Designing an antibody Fv against a Chitinophaga protein

The starting design is an antibody Fv whose heavy chain (HC) and light chain (LC) both rest their binding loops on the target, a T9SS C-terminal target domain-containing protein from Chitinophaga. All structures and outcomes here are computed predictions, with nothing measured at the bench.

The target, possibly one domain of the full protein: MYCWSLLFFIHINVTDMQQLPANKGRVRIQVPSLAFEQGTVQCTIYDAQQMPVRMIPLEAGHVRGVYTLQLASLPSGEYTVQVKGQQLAVKLEH

The starting design: VH: EVKLEESGGGLVQPGGSMKLSCVASGFTNNIYIVNWVRQSPEKGLEWVAEIMILTSGDVTYYAESVKGRFTISSDKSKRSVYLQMNNLRAEDTGIYFCSLLVLGSEYWGQGTLVTVSS VL: QAVVTQESALTTSPGETVTLTCRSSTGAVDDGHYVNWVQEKPDHLFTGLIGGTDYRIPGVPARFSGSLIGDKAALTITGAQTDDEAIYFCALTIKNTEVFGGGTKLTVL

This is the structural model for those sequences.
Amino acid sequence: MYCWSLLFFIHINVTDMQQLPANKGRVRIQVPSLAFEQGTVQCTIYDAQQMPVRMIPLEAGHVRGVYTLQLASLPSGEYTVQVKGQQLAVKLEH
Amino acid sequence: EVKLEESGGGLVQPGGSMKLSCVASGFTNNIYIVNWVRQSPEKGLEWVAEIMILTSGDVTYYAESVKGRFTISSDKSKRSVYLQMNNLRAEDTGIYFCSLLVLGSEYWGQGTLVTVSS
Amino acid sequence: QAVVTQESALTTSPGETVTLTCRSSTGAVDDGHYVNWVQEKPDHLFTGLIGGTDYRIPGVPARFSGSLIGDKAALTITGAQTDDEAIYFCALTIKNTEVFGGGTKLTVL
């Protein structure tokens, strides 16, 4: 259950962030808000213990906001992707 | 199964108007993209317009050749997307397809013929 | 404006591997271009094959694969079949537009 303060999330959290299908060893994400941004935005990957295991710069301005993350060196499992304060649970498969 | 059905095509004179409809079914996702694409013997496949359906609000894009004349819109409750075409020209003649992109998969309708002729 | 270029025609034989390519006038093709591959059969029957460079759409036979080769996108058919005879289009998303190639007519003899 979200806490009552999450009403603010509508303003900053574009709930449209999602995982798209990708070939094994890769994680594809969609972050639509980045299509309207400029410059470089930090993407951080957290493992199941919430430890940062990758920090990936994303070039903003890609149409539809789709990015393919090359994560073949990480074990299969559940990860959390964080971009601009938004988090997305993703699944990595080999 | 995902299905798309276009309608609204027909014969129209230059300068006229026409509205195409695309009804999409067989999916439950709240984030999806619909494109209108037309095909003609002279130009092959030509992208016309896109609407990206987002929970935060829809985003639209247009080909330069139709900007200002065509308007793409949606009725999310009906899973429908529309293409309002105004000030039609002979070069707008073609078979108009809607396509749906949802979770990386792309589906096409059967097409509807638009003929702009005197 | 961006121009997307494909081979106009290719001929192959049943059982052979054939690769179709997709080049952009704006530079190298990469994952940010949302490369899609679509098959057209008579009468104007369009079927999506590959989404986002290399994702095979559910229901598409495993002999179809997408990739990036050098600066181009590629559709490879491994073990072509006679019913693969069709026109194949690639589409790239460049900035705020989608641009289709001219299509490759594949003949399987």
């Amino acid at each position: 259950m979200y806490c009552w303060s999450l009403l603010f999330f509508i303003h900053i959290n574009v709930t449209d962030m999602q995982q798209l299908p990708a070939n094994k060893g890769r994680v594809r994400i969609q972050v639509p808000s980045l299509a309207f941004e400029q410059g470089t935005v930090q993407c951080t990957i957290y493992d199941a213990q919430q430890m940062p295991v990758r920090m990936i710069p994303l070039e903003a301005g890609h149409v539809r906001g789709v990015y393919t993350l090359q994560l073949a060196s990480l074990p299969s499992g559940e990860y959390t992707v964080q971009v601009k304060g938004q988090q997305l649970a993703v699944k990595l498969e080999h | 199964e995902v299905k798309l059905e276009e309608s609204g095509g027909g014969l129209v004179q230059p300068g006229g108007s026409m509205k195409l409809s695309c009804v999409a079914s067989g999916f439950t996702n709240n984030i999806y993209i619909v494109n209108w694409v037309r095909q003609s013997p002279e130009k092959g496949l030509e992208w016309v317009a896109e609407i990206m359906i987002l929970t935060s609000g829809d985003v639209t894009y247009y080909a330069e050749s139709v900007k200002g004349r065509f308007t793409i819109s949606s009725d999310k409750s009906k899973r429908s997307v529309y293409l309002q075409m105004n000030n039609l020209r002979a070069e707008d003649t073609g078979i108009y397809f809607c396509s749906l992109l949802v979770l990386g998969s792309e589906y096409w309708g059967q097409g509807t013929l638009v003929t702009v002729s005197s | 404006q961006a121009v997307v270029t494909q081979e106009s025609a290719l001929t192959t034989s049943p059982g052979e591997t054939v690769t179709l390519t997709c080049r952009s006038s704006t530079g190298a093709v990469d994952d940010g271009h949302y490369v899609n591959w679509v098959q057209e059969k008579p009468d104007h029957l369009f079927t999506g094959l590959i989404g986002g460079t290399d994702y095979r759409i559910p229901g598409v036979p495993a002999r179809f694969s997408g990739s990036l080769i050098g600066d181009k996108a590629a559709l490879t058919i491994t073990g072509a079949q006679t019913d693969d005879e069709a026109i194949y289009f690639c589409a790239l998303t460049i900035k705020n537009t989608e641009v289709f190639g001219g299509g490759t007519k594949l003949t399987v003899l």

Numbering is sequential along each chain, and residues without an HC or LC prefix belong to the target. At the outset, HC Thr55 and HC Ser56 hydrogen-bond to Asp16, while HC Glu50 forms a salt bridge with Arg64. The light chain lies against Pro21, Val63 and Val66 and pairs aspartates with Arg26 and Arg28. Each candidate is compared with the baseline, the best design so far.

1. HC Met52 rests against Arg64, and LC Thr93 against Val63. Would changing HC Met52 to Gln and LC Thr93 to Met make the Fv bind any differently? Yes, it is predicted to bind far more strongly, and both substitutions enter the baseline. The glutamine hydrogen-bonds to the backbone of Val63, while the longer methionine reaches both Val63 and Arg64. Either could explain the gain, since they arrive together.

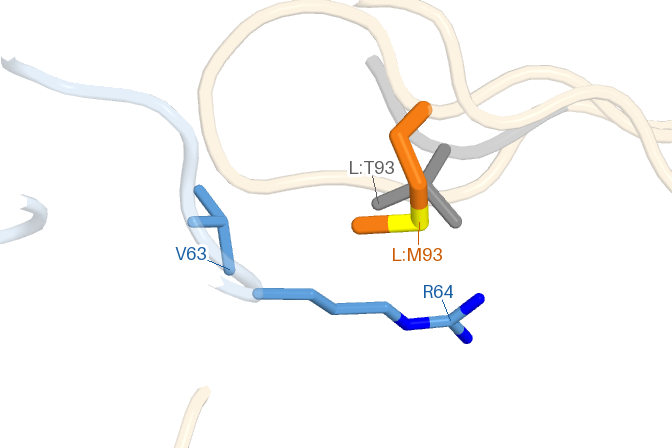
LC Thr93 to Met, with the old side chain in gray, the new one in orange, and target Val63 and Arg64 in blue. In every panel, a dashed line is a polar contact in that particular model; the text goes by what most predictions agree on, which may be fewer bonds.

2. LC Tyr34 touches Val66. Does changing it to Trp compromise binding? Yes, predicted binding suffers greatly, so the tyrosine stays. The larger ring contacts Leu20, Arg28 and Val66, and HC Tyr61 picks up Phe36. These added contacts do not explain the loss.

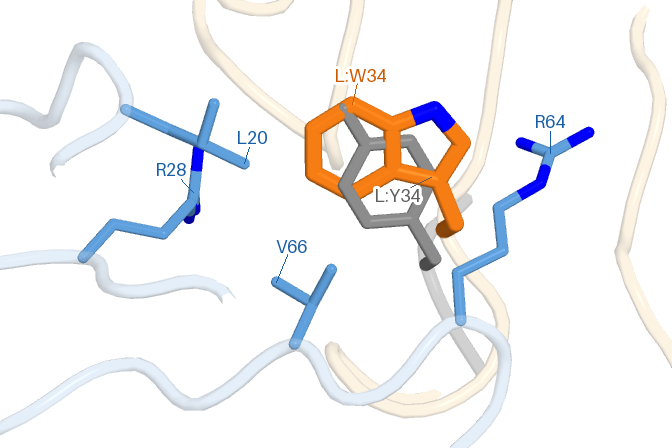
LC Tyr34 to Trp, with target Leu20, Arg28, Arg64 and Val66.

3. HC Leu54 lies against Asp16 and Pro32. Is a candidate with Ser here a poorer binder than the baseline? No, it is predicted to be a better one, and the serine is kept. It hydrogen-bonds to Asp16 and still touches Pro32, and a hydroxyl probably suits the neighboring carboxylate better than a hydrocarbon does. Elsewhere, HC Ile31 gains contact with Met17, Gln30 and Pro32. The improvement comes despite the loss of the hydrogen bond from HC Gln52 to Val63, the contact of HC Tyr61 with Val63, and the salt bridge from LC Asp54 to Arg28.

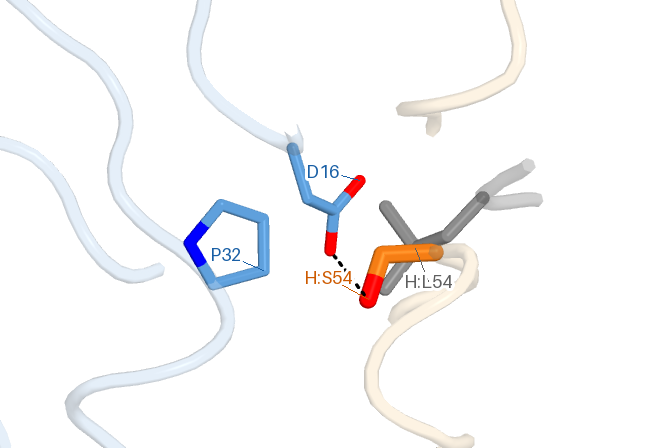
HC Leu54 to Ser, with target Asp16 and Pro32.

4. In this baseline, LC Tyr34 touches Arg64 and Val66. What consequence does changing it to Trp have now? Essentially none: modelled binding is about the same, and the substitution is set aside. The tryptophan again meets Leu20, Arg28 and Val66. Its earlier penalty is gone, which suggests that a substitution's cost can depend on how the rest of the interface sits.

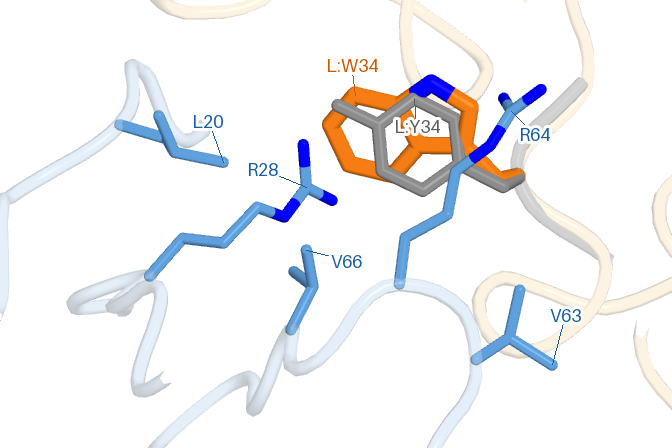
LC Tyr34 to Trp, with target Leu20, Arg28, Val63, Arg64 and Val66.

5. HC Gly104 only grazes Leu20. Would changing it to Asp alter binding? Yes, the Fv is expected to bind more strongly, and this candidate becomes the baseline. The aspartate settles against Leu20 and Pro21 and forms a salt bridge with Arg28, which loses its hydrogen bond to the backbone of LC Gly52. The likely benefit is that Arg28 regains an acidic partner, from a position that had no side chain to offer.

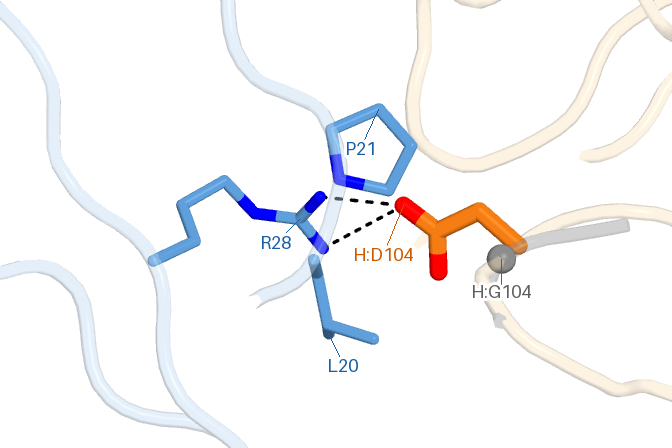
HC Gly104 to Asp, with target Leu20, Pro21 and Arg28.

6. HC Leu101 leans on Arg64, and LC Asp54 hydrogen-bonds to Asn23. Is binding compromised by changing HC Leu101 to Tyr and LC Asp54 to Gln? Yes, it is predicted to weaken, and neither is kept. Both new residues preserve those contacts, and LC Tyr55 gains Ala22 and Arg28, but HC Gln52 loses touch with Arg64. Extra bulk beside Arg64 or the loss of a negative charge could be responsible.

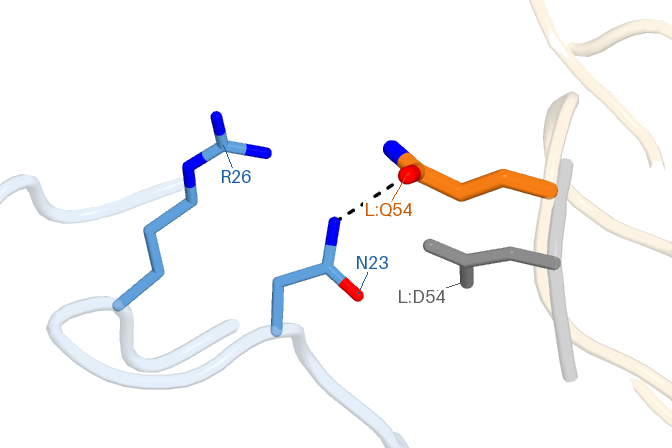
LC Asp54 to Gln, with target Asn23 and Arg26.

7. LC Tyr55 sits against Pro21. Does Asn in its place make a poorer binder? No, the computed result is an equivalent one, and the baseline stands. Asparagine also touches Pro21, so this contact apparently needs no aromatic ring.

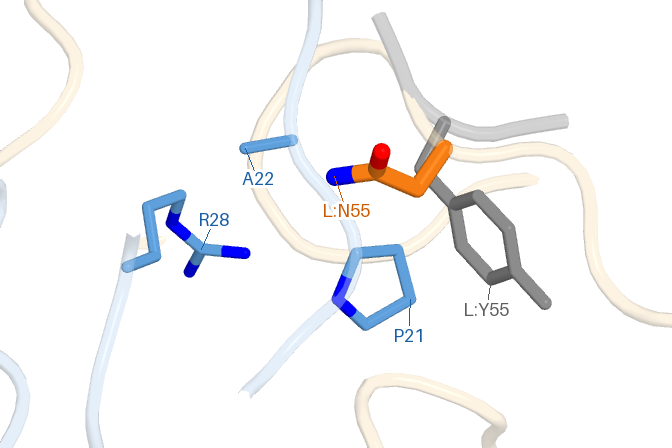
LC Tyr55 to Asn, with target Pro21, Ala22 and Arg28.

8. LC Tyr34 now covers Val63 and Val66. What does changing it to Asn do to binding? Predicted binding is essentially unchanged, and the tyrosine remains. The smaller residue merely brushes Arg28, Val63 and Val66, suggesting that close packing here contributes little in this baseline.

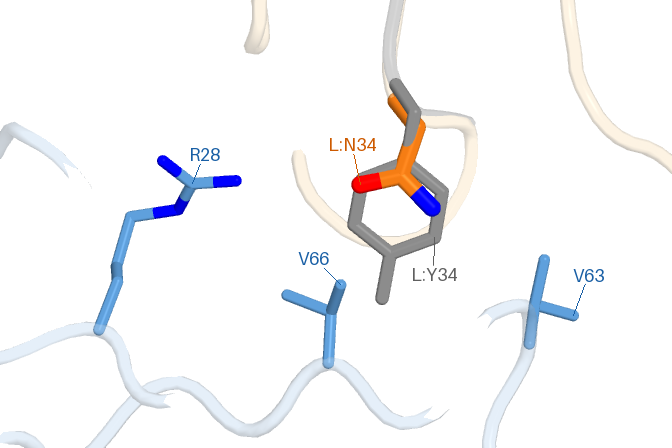
LC Tyr34 to Asn, with target Arg28, Val63 and Val66.

9. HC Ser56 hydrogen-bonds to Asp16 through both backbone and side chain, and touches Ser33 and Phe36. Would the Fv bind any differently with Thr here? No, it is predicted to bind about as well, so the serine stays. Threonine preserves all these contacts, probably because it retains the hydroxyl and finds room for its extra methyl group.

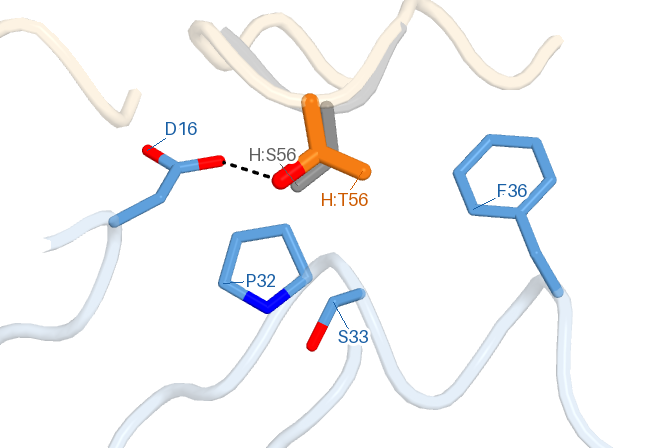
HC Ser56 to Thr, with target Asp16, Pro32, Ser33 and Phe36.

10. HC Asp58 makes only glancing contact with Phe36. Does changing it to Ile compromise binding? No, modelled binding is intact but no better, and the baseline holds. Isoleucine hardly reaches Phe36 either, so the position seems too peripheral for a hydrophobic side chain to help.

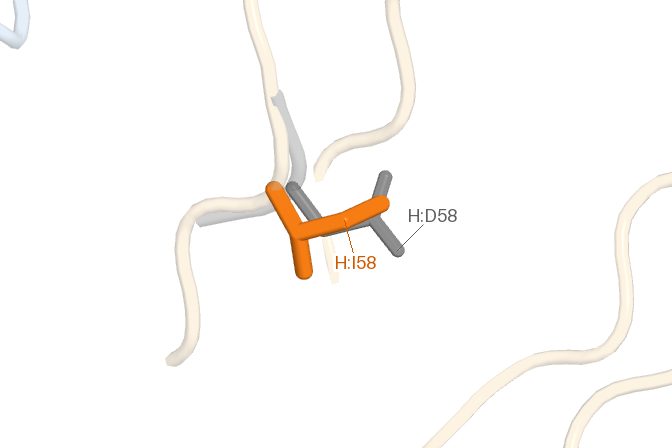
HC Asp58 to Ile, with no target residue near enough to be drawn.

11. HC Ile31 contacts Asp16, Met17, Gln18, Gln30 and Pro32, and its backbone hydrogen-bonds to Gln18. LC Met93 spans Val63 and Arg64. Does changing HC Ile31 to Arg and LC Met93 back to Thr give a poorer binder? Yes, it is predicted to be far poorer, and both are dropped. The Fv cannot be placed reliably on the target, so there are no new contacts to interpret. Burying a charge at HC position 31 or losing the methionine's reach might each be costly, but their effects cannot be separated.

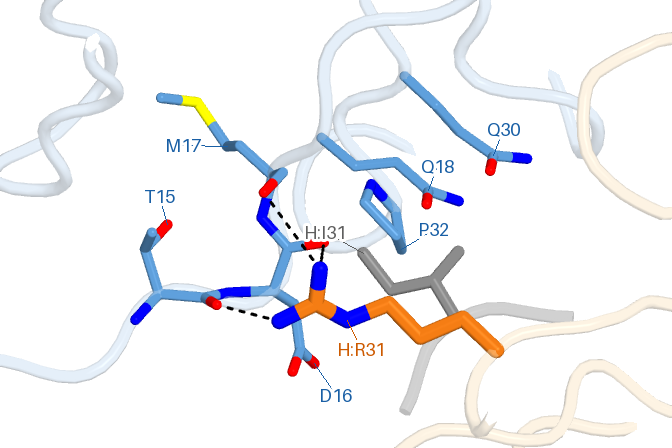
HC Ile31 to Arg, with target residues including Asp16, Met17, Gln18, Gln30 and Pro32.

12. HC Leu103 touches Gln18, and LC Tyr55 touches Pro21. What follows from changing HC Leu103 to Phe and LC Tyr55 to Asp? Predicted binding becomes far weaker, and neither is carried forward. The phenylalanine meets Gln18 and Leu20, and the new aspartate keeps Pro21, but HC Asp104 loses its own contact with Pro21. The ring may crowd HC Asp104, or the added charge may repel it. The earlier tolerance of Asn at LC position 55 does not settle the matter, since Asn is uncharged.

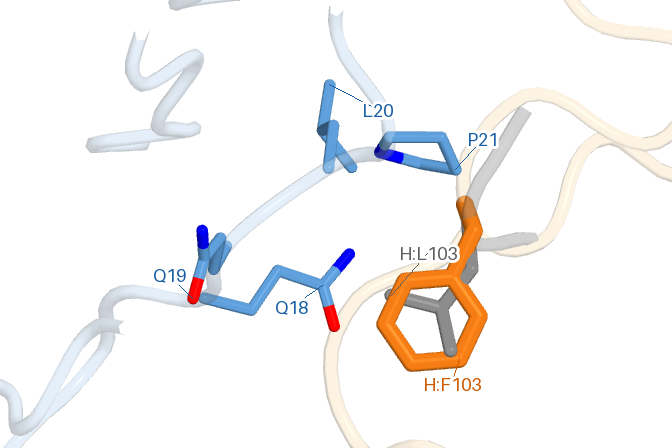
HC Leu103 to Phe, with target Gln18, Gln19, Leu20 and Pro21.

13. HC Leu101 rests on Arg64. Would changing it to Pro affect binding? Yes, the Fv is expected to bind far more weakly, so the leucine stays. No dependable bound arrangement emerges. Proline restricts the backbone and lacks an amide hydrogen, so it may distort the loop that also carries HC Leu103 and HC Asp104.

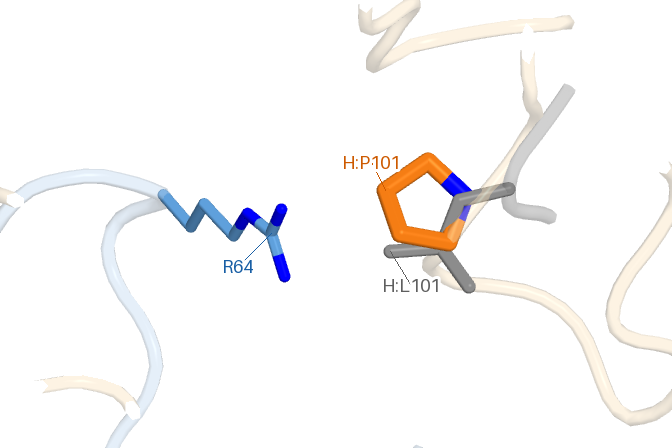
HC Leu101 to Pro, with target Arg64.

14. HC Ile31 nestles among Asp16, Met17, Gln18, Gln30 and Pro32. Is binding compromised by changing it to Tyr? No, computed binding is about the same, and the isoleucine is retained. Tyrosine keeps the backbone hydrogen bond to Gln18 and the packing against Gln18, Gln30 and Pro32, and adds a hydrogen bond to the backbone of Arg64. It gives up Asp16 and Met17, while HC Asn30 and HC Ser54 gain packing against Asp16. The gains and losses plausibly cancel.

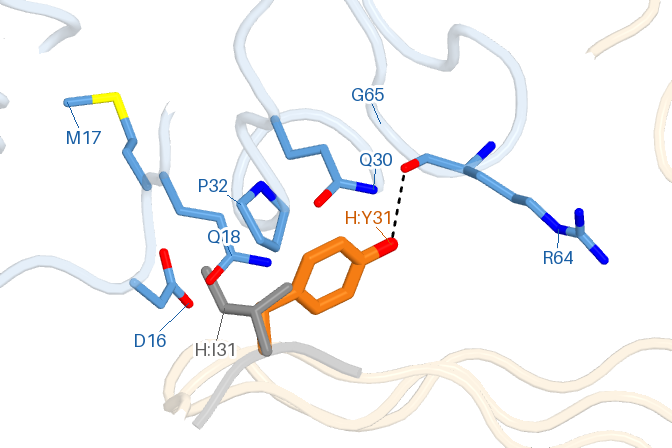
HC Ile31 to Tyr, with target residues including Asp16, Gln18, Gln30, Pro32 and Arg64.

15. LC Asp31 forms a salt bridge with Arg26. Is a candidate with Ile here a poorer binder? No, it is predicted to be equivalent, and the baseline is unchanged. Isoleucine makes no lasting contact with the target, so the salt bridge seems to add little, as is common for charge pairs exposed to water.

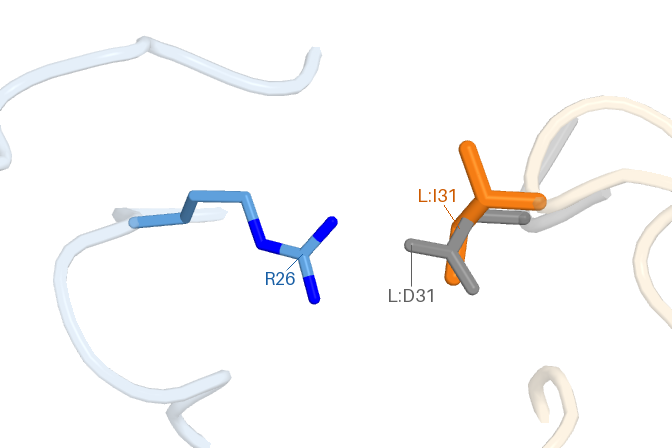
LC Asp31 to Ile, with target Arg26.

The best design overall is candidate 5, which carries HC Met52 to Gln, HC Leu54 to Ser, HC Gly104 to Asp and LC Thr93 to Met. It is predicted to bind far better than the starting design, with a confidently modelled interface.

The final design: VH: EVKLEESGGGLVQPGGSMKLSCVASGFTNNIYIVNWVRQSPEKGLEWVAEIQISTSGDVTYYAESVKGRFTISSDKSKRSVYLQMNNLRAEDTGIYFCSLLVLDSEYWGQGTLVTVSS VL: QAVVTQESALTTSPGETVTLTCRSSTGAVDDGHYVNWVQEKPDHLFTGLIGGTDYRIPGVPARFSGSLIGDKAALTITGAQTDDEAIYFCALMIKNTEVFGGGTKLTVL

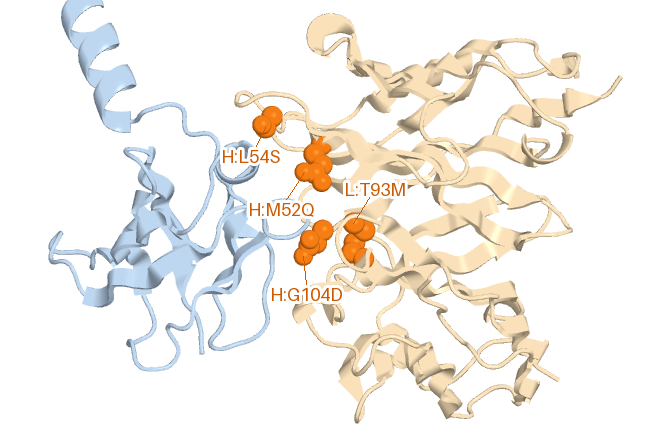
The whole final complex, with the target in pale blue, the binder in pale orange, and side chains that differ from the start as orange spheres.

Against this target, the predictions favor small hydroxyl-bearing side chains at HC positions 54 to 56 around Asp16, and an acid at HC position 104 facing Arg28. They also favor HC Gln52 and LC Met93, taken as a pair, beside Arg64. That arginine is further enclosed by HC Leu101 and by the untested HC Ile33 and HC Glu50. HC position 31 packs broadly around Gln18, where Ile and Tyr serve about equally.

LC positions 31 and 55 and HC position 58 each tolerate the single substitution tried, without benefit. LC position 34 accepts Asn, but Trp there ranges from neutral to very costly depending on the baseline. The predictions argue against proline at HC position 101, and against three pairs whose members were not tested alone: HC Tyr101 with LC Gln54, HC Phe103 with LC Asp55, and HC Arg31 with LC Thr93. Overall, they favor giving the target's charged residues suitable partners over simply adding bulk or contacts.